Scientist: An arginine sits in a loop near the target's C-terminus, facing two acidic side chains of an antibody Fv. The target is a Synechococcales protein of the polynucleotidyl transferase/ribonuclease H fold superfamily.

Its sequence is: MTRLLAIDPGRSKCGLVLCELSRQRVIDGLVLPVDDVFQQIQRWNDEEPISTVLLGNGTGSADWEQRLRPLLPVELVEERGTTLRARARYWTLRPPRGWRRLLPEGLRLPPIDLDAFAALVMLEDHLGVRLDWPNPLRNGHAP

The starting Fv is: VH: QVQLVQSGAEVKKPGASVKVSCKASGYTLTQYYIHWVRQAPGQGLEWMGYIDPESGNTKYNEKFRGKATMTSDTSASTAYMELSSLRSDDTAVYYCARFSDTGLSFLYWGQGTTVTVSS VL: DIVMTQSPSTLSASVGDRVTITCKASQDIKKNLAWYQQKPGKAPKLLISDATSLESGVPSRFSGSGSGTEFTLTISSLQPDDFATYFCQQHGTLPLTFGQGTKLEIK

Modelled complex:
């Protein structure tokens, strides 16, 4: 089966979402400190090979690309506009509750870091499919 | 029951534009991307692109960049595809389609909209 | 873009025949392939997903096989309802691409 990993690169932390190409479901998703990212990629790749990394093309992506290419095929993907779409995707997966339901969508701020949802959006756009993620960040796979 | 119902056939002159609609029922439009597929007379199928109805984000096959514009109206449960600057070689049947619930294969298709461009 | 090439382009056969249609991909697409049937004036109908998985409601005389770059659709005993055009389609990468079609005609 073909596995894809999307990475929303950041200065201190990255959003990571792994899926299987022929399914409409996230296998795993995390927000990790930059120092933990490569170990996590190795763990996933050891379980079953990752076919391609989709790397957001924002600031700093060139450094990440250089570090990733020795390990896996890398494809740069458009990162522009993913923050707003990540916010919207969060609320579709975790509908707002209480007082947040009264706010216009543009004023609803999610209580958590959206880096993984930015990675999710990049992956969905690359596949042309909406991915299901029943328990987004449920276990916080970071140590 | 998932259903995609498209607008009726159109006859247009060269240089005009046309907007094809695709009304979704049996599910919430924003749950799935809507793809568009073209079939010229006696020809095979060509993927034109998609729209994500939730965000309005689109991706086009490079062949159709600048020709097709895809939009949606969530309140009407409808996706749209507009063709601009029509030429005779834009004569085709245009389909909207949606992936199955579990895979990347088109299980659900609109009935097709025939666009005829004649001088 | 991944080029999908079908053979034959046209196939004449009789009711009861076993027929085979081949689809070749220009690069490895693993099992990311679908088969569609299309009758004149109608939308394509999904027959097979993921190279081998028969869709619900599709007769068991249809089967798919292959992986990588070469794939086959087989109809074990042709019925009158099976005279149509058949398309393969890869879903491994965008742009999604279709084979040029195989027209199955009554002999």
């Amino acid at each position: 089966m073909t596995r894809l990993l999307a990475i929303d690169p950041g200065r201190s932390k990255c959003g990571l979402v792994l899926c299987e190409l022929s399914r409409q479901r996230v296998i795993d998703g995390l927000v990790l400190p930059v120092d933990d990212v490569f170990q996590q990629i190795q763990r996933w790749n050891d379980e079953e090979p990752i076919s391609t990394v989709l790397l957001g093309n924002g600031t700093g992506s060139a450094d990440w690309e250089q570090r990733l290419r020795p390990l896996l095929p890398v494809e740069l993907v458009e990162e522009r506009g993913t923050t707003l779409r990540a916010r919207a995707r969060y609320w579709t997966l975790r509908p707002p509750r209480g007082w947040r339901r009264l706010l216009p969508e543009g004023l609803r701020l999610p209580p958590i870091d959206l880096d993984a949802f930015a990675a999710l959006v990049m992956l969905e756009d690359h596949l042309g499919v909406r991915l299901d993620w029943p328990n987004p960040l449920r276990n916080g796979h970071a140590p | 029951q998932v259903q995609l119902v498209q607008s009726g056939a159109e006859v247009k002159k060269p240089g005009a534009s046309v907007k094809v609609s695709c009304k979704a029922s049996g599910y919430t439009l924003t749950q799935y991307y809507i793809h568009w597929v073209r079939q010229a007379p006696g020809q095979g199928l060509e993927w034109m692109g998609y729209i994500d109805p939730e965000s309005g984000n689109t991706k086009y096959n490079e062949k159709f960049r600048g020709k097709a514009t895809m939009t949606s109206d969530t309140s009407a449960s409808t996706a749209y595809m507009e063709l601009s600057s029509l030429r005779s070689d834009d004569t085709a049947v245009y389909y909207c389609a949606r992936f199955s619930d579990t895979g990347l294969s088109f299980l659900y298709w609109g009935q097709g909209t025939t666009v005829t461009v004649s001088s | 873009d991944i080029v999908m090439t079908q053979s034959p382009s046209t196939l004449s056969a009789s009711v009861g025949d076993r027929v085979t249609i081949t689809c070749k991909a220009s690069q490895d697409i693993k099992k990311n392939l679908a088969w569609y049937q299309q009758k004149p004036g109608k939308a394509p109908k999904l027959l097979i997903s993921d190279a081998t998985s028969l869709e619900s409601g599709v007769p068991s005389r249809f089967s798919g096989s292959g992986s990588g770059t070469e794939f086959t659709l087989t109809i074990s005993s042709l019925q009158p309802d099976d005279f149509a055009t058949y398309f393969c389609q890869q879903h491994g990468t965008l742009p999604l691409t279709f084979g040029q079609g195989t027209k199955l005609e009554i002999k």

Colleague: That is Arg130, numbering sequentially along each chain, VH and VL included. Every structure and binding outcome here is computed rather than measured. VH Asp52 and Glu54 form salt bridges with the arginine, while VH Tyr33, His35 and Tyr50 meet the target stretch from Asp125 to Arg130. The third VH loop, CDR-H3, reaches target Leu21, Gln24 and Val129.

Scientist: In the first trial, what's the effect of VH D52Y on predicted binding?

Colleague: Strongly negative. VH Asp52 pairs with target Arg130, whereas the tyrosine variant cannot be placed reliably on the target. Lost charge and added bulk could both contribute.

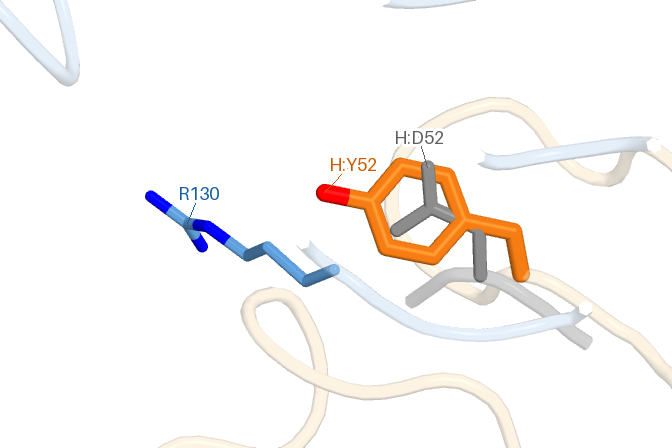
VH D52Y beside target Arg130, with the old side chain gray, the new one orange and the target blue. In every panel, a dashed line is a polar contact in that particular model; only those that persist from model to model count as bonds in the text.

Scientist: What does VH L104F do to affinity?

Colleague: It leaves predicted affinity about the same. VH Leu104 rests against target Leu21 and Val129, and phenylalanine also reaches Arg23, Gln24 and Leu127. There seems to be room for a larger hydrophobic group, but touching more brings no clear benefit, so leucine stays.

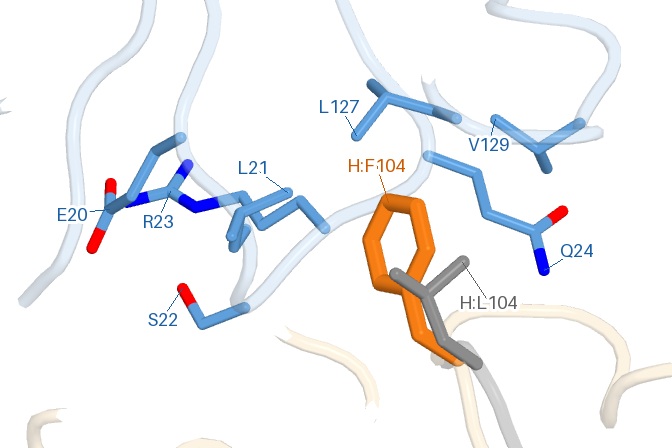
VH L104F among target Leu21, Arg23, Gln24, Leu127 and Val129.

Scientist: Is the VH S100A variant a poorer binder than the running best?

Colleague: No, it is predicted to bind better, and it becomes the running best. This CDR-H3 position hydrogen-bonds to target Gln24 through its backbone, so the bond survives removal of the hydroxyl. Nearby, VH Gly103 gains a backbone-to-backbone hydrogen bond with target Ser22. Alanine may let the loop settle more favorably.

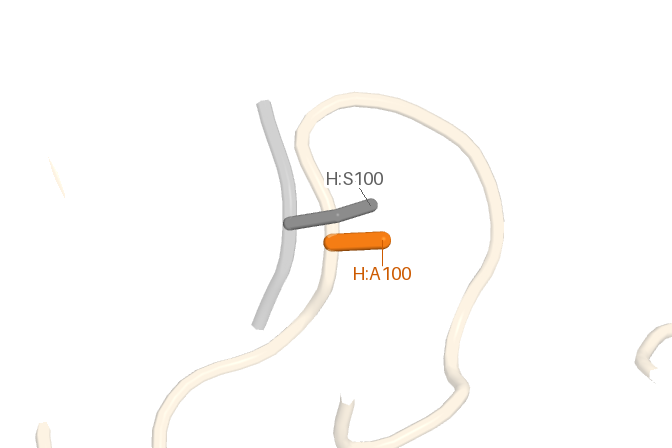
VH S100A, with no target residue near enough to be drawn.

Scientist: Would the VH E54R variant outcompete the running best?

Colleague: No, it is expected to lose. Both side chains lie against target Thr92, but glutamate forms a salt bridge with target Arg130, while arginine brings another positive charge close to it. Trading attraction for repulsion is the likely cost.

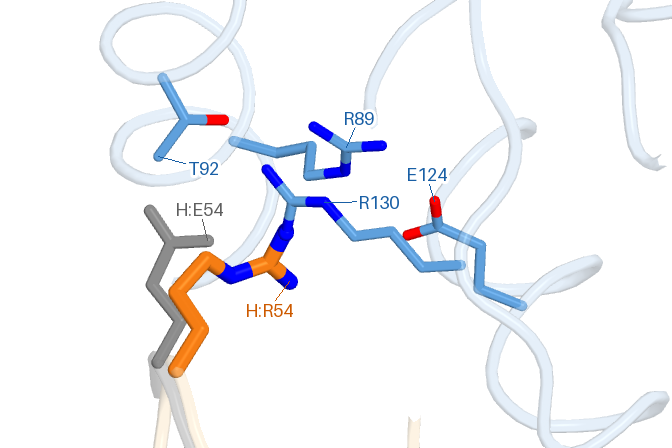
VH E54R with target Arg89, Thr92, Glu124 and Arg130.

Scientist: What's the effect of VH E54Y + VH K59R on modelled binding?

Colleague: Negative. VH Tyr54 keeps the contact with target Thr92 but gives up Arg130. VH Lys59 only grazes target Asp125, and arginine there brushes both Asp125 and His126. VH Tyr33 gains a hydrogen bond to target Asp125. The missing salt bridge would fit both replacements of VH Glu54, though this trial cannot separate its two swaps. Neither is kept.

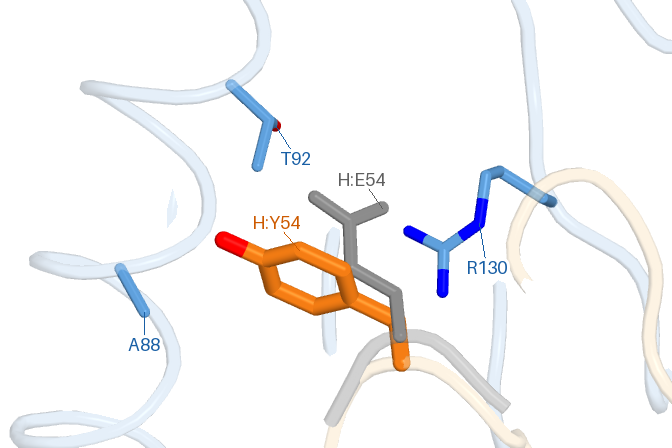
VH E54Y with target Ala88, Thr92 and Arg130.

Scientist: What does VH Y33F + VL H91Y do to affinity?

Colleague: It raises predicted affinity, and both swaps join the running best. VH Phe33 covers target Gly128, Val129 and Arg130, just as tyrosine does. VL His91 has no consistent contact with the target, whereas tyrosine just reaches Leu21. VH Leu104 also gains contact with target Leu127. Better coverage of these leucines may help, but this trial alone credits neither swap.

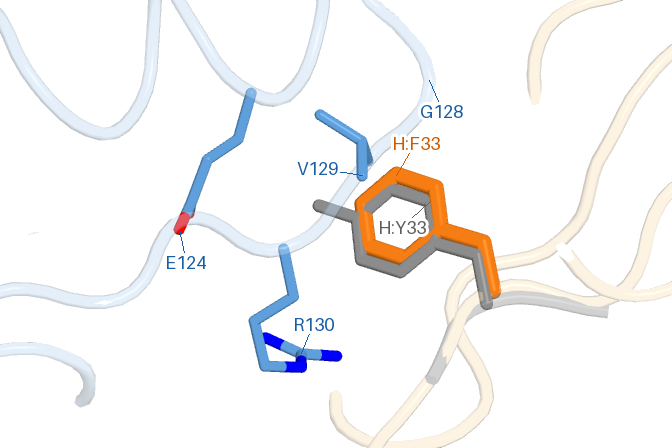
VH Y33F with target Glu124, Gly128, Val129 and Arg130.

Scientist: Is the VH D52N variant a poorer binder than the running best?

Colleague: Yes, a far poorer one in the predictions. Asparagine is nearly the size of aspartate but uncharged, and the salt bridge to target Arg130 gives way to no lasting contact. VH Glu54 also stops packing against that arginine, although VH Phe33 picks up target Glu124. This suggests that the charge matters at VH position 52, even when bulk is unchanged.

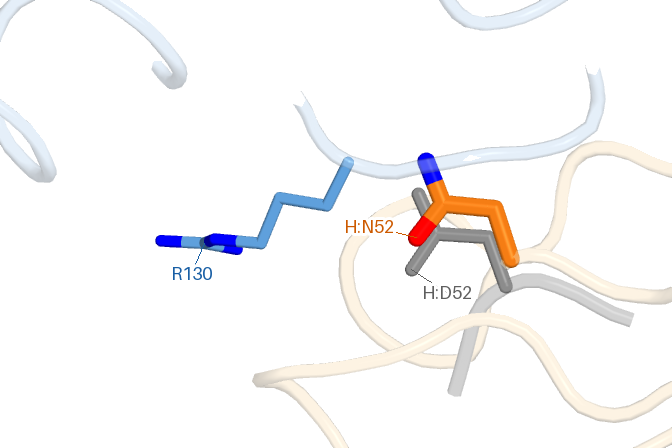
VH D52N beside target Arg130.

Scientist: Would VH A100H + VH T102S outcompete the running best?

Colleague: No, the prediction is that it would lose. VH His100 keeps the backbone hydrogen bond to target Gln24. VH Thr102 skims target Ser22 and Gln24, and serine adds only glancing contact with Leu21 and Arg23. Meanwhile, the bond between VH Gly103 and target Ser22 disappears. The loop may sit less well, through either swap or both.

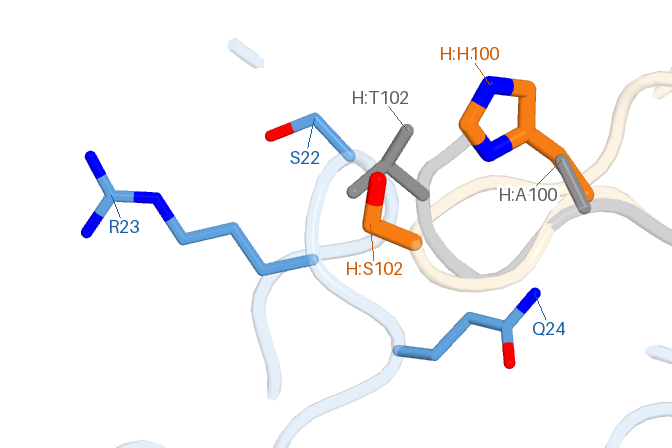
VH A100H + VH T102S with target Ser22, Arg23 and Gln24.

Scientist: What's the effect of VL G92I on computed binding?

Colleague: Positive, so it is carried forward. VL Gly92, in CDR-L3, makes no stable contact, and isoleucine only brushes target Leu21. More happens elsewhere: VL Tyr91 now packs against target Leu21, VL Leu94 against target Leu127, and VH Ser55 against target Arg85, while VH Leu104 leaves target Val129. The gain may come from a shift in how the Fv sits, with VL covering more hydrophobic surface.

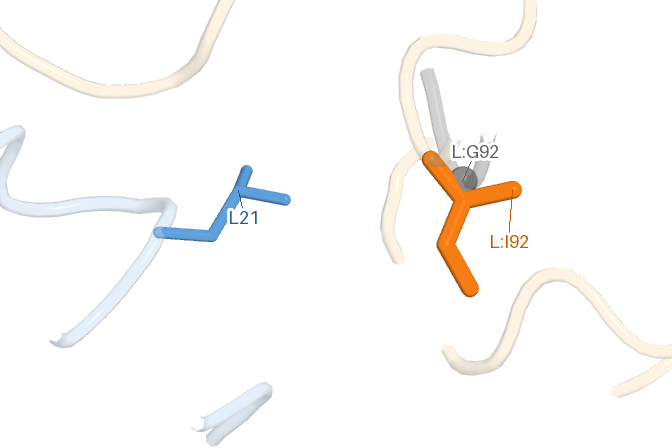
VL G92I beside target Leu21.

Scientist: What does VH F33V + VH Y50H do to affinity?

Colleague: It sharply reduces predicted affinity. In the running best, VH Phe33 spans target Glu124 and Gly128 through Arg130. VH Tyr50 lies on target Asp125 and Gly128 and hydrogen-bonds to the Asp125 backbone. The variant has no trustworthy bound arrangement, so its contacts are unknown. Glycine leaves backbone exposed for broad rings to cover, and these smaller replacements may fall short, though their effects cannot be separated.

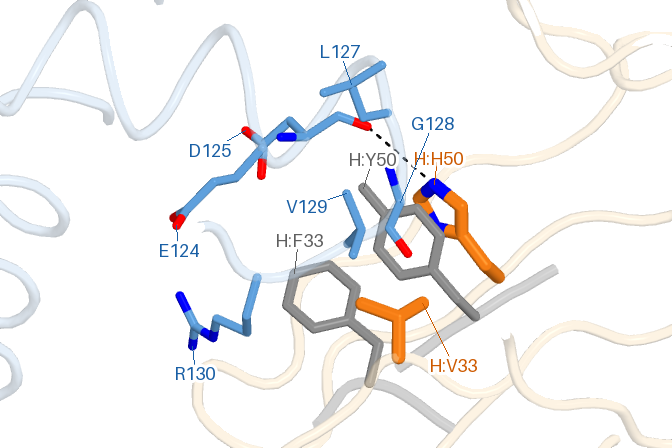
VH F33V + VH Y50H with target Glu124, Asp125, Leu127, Gly128, Val129 and Arg130.

Scientist: Is the VH Y50G variant a poorer binder than the running best?

Colleague: Yes, it is predicted to be much poorer, and its placement is again uncertain. Glycine removes both the ring that covers target Asp125 and Gly128 and the hydroxyl available for hydrogen bonding. It may also loosen CDR-H2. This single swap points to VH Tyr50 as important, without telling us which of its roles counts most.

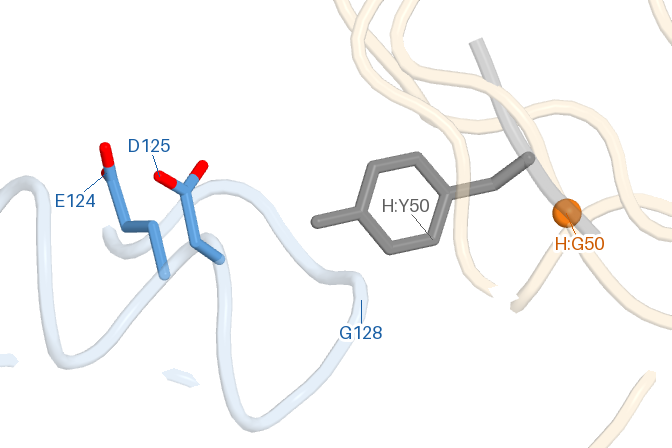
VH Y50G with target Glu124, Asp125 and Gly128.

Scientist: Would VH T30N + VH D52P outcompete the running best?

Colleague: No, it is expected to lose by a wide margin. VH position 30 keeps its backbone hydrogen bond to target Arg130, but VH Pro52 loses the salt bridge and finds no steady partner. VH Phe33 and Glu54 stop packing against the arginine, and VL Leu94 leaves target Leu127. Proline may distort the loop, and the other swap may contribute, but lost charge is common to all three replacements of VH Asp52.

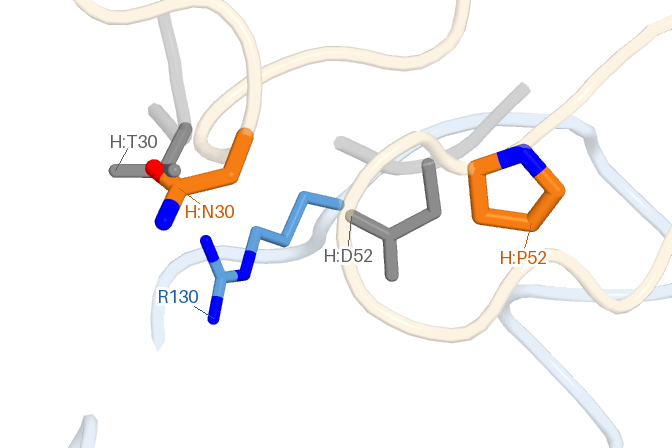
VH T30N + VH D52P beside target Arg130.

Scientist: What does VH Q31E do to affinity?

Colleague: It leaves modelled affinity essentially alone, so glutamine stays. Either residue hydrogen-bonds to target Arg130 through its backbone, and the added acid forms no salt bridge. VH Ser55 also loses contact with target Arg85. A negative charge near Arg130 apparently needs the right geometry to help.

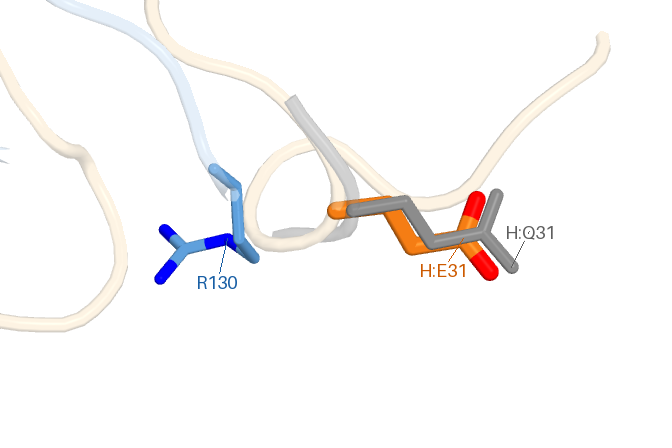
VH Q31E beside target Arg130.

Scientist: What's the effect of VH F33Y on predicted binding?

Colleague: Neutral, so phenylalanine stays. Both rings cover target Gly128, Val129 and Arg130. With tyrosine, the contact with target Glu124 goes, as do those of VH Ser55 with target Arg85 and VL Leu94 with target Leu127, at no clear cost. This reversal suggests that VL H91Y supplies the earlier paired gain, although the background now includes VL G92I.

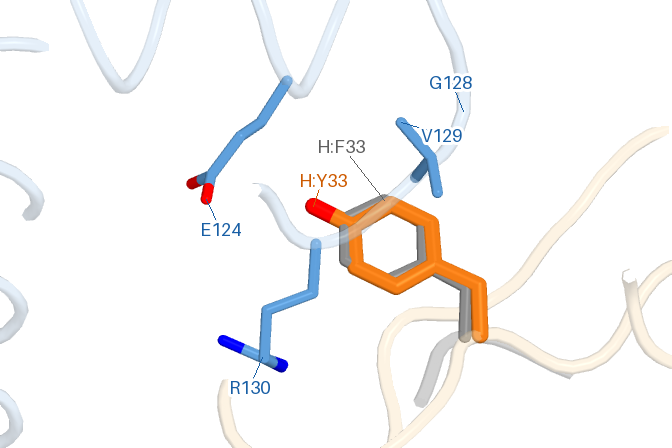
VH F33Y with target Glu124, Gly128, Val129 and Arg130.

Scientist: Which design is best overall?

Colleague: The one carrying VH Y33F + VH S100A + VL H91Y + VL G92I. It is predicted to bind far better than the start, with a confidently modelled interface.

Its sequence is: VH: QVQLVQSGAEVKKPGASVKVSCKASGYTLTQYFIHWVRQAPGQGLEWMGYIDPESGNTKYNEKFRGKATMTSDTSASTAYMELSSLRSDDTAVYYCARFADTGLSFLYWGQGTTVTVSS VL: DIVMTQSPSTLSASVGDRVTITCKASQDIKKNLAWYQQKPGKAPKLLISDATSLESGVPSRFSGSGSGTEFTLTISSLQPDDFATYFCQQYITLPLTFGQGTKLEIK

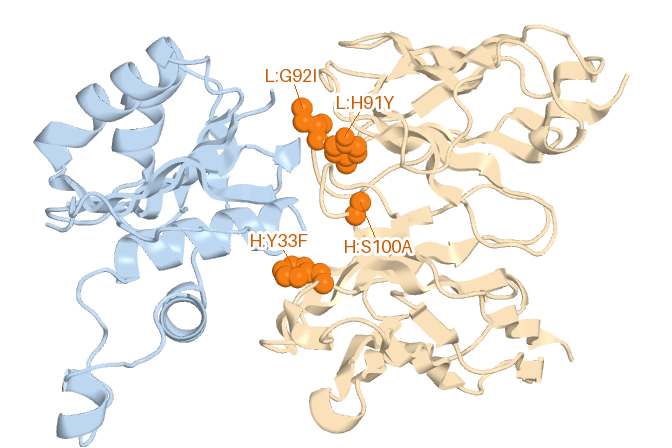
The whole final complex, with the target pale blue, the binder pale orange and the side chains that differ from the start as orange spheres.

Scientist: So what does this target want from a binder?

Colleague: The predictions favor two acids positioned at target Arg130, with VH Asp52 foremost and VH Glu54 in support. Around target Gly128 they favor aromatic rings: tyrosine at VH 50, and either phenylalanine or tyrosine at VH 33. Alanine does best of the residues tried at VH 100, where the CDR-H3 backbone bonds to target Ser22 and Gln24. Near target Leu21 and Leu127, they favor hydrophobic coverage from VH Leu104 and VL Tyr91, Ile92 and Leu94.

They argue against neutralizing or reversing those acids and against stripping away the ring of VH Tyr50. Extra bulk at VH 104 or another acid at VH 31 brings no clear predicted gain.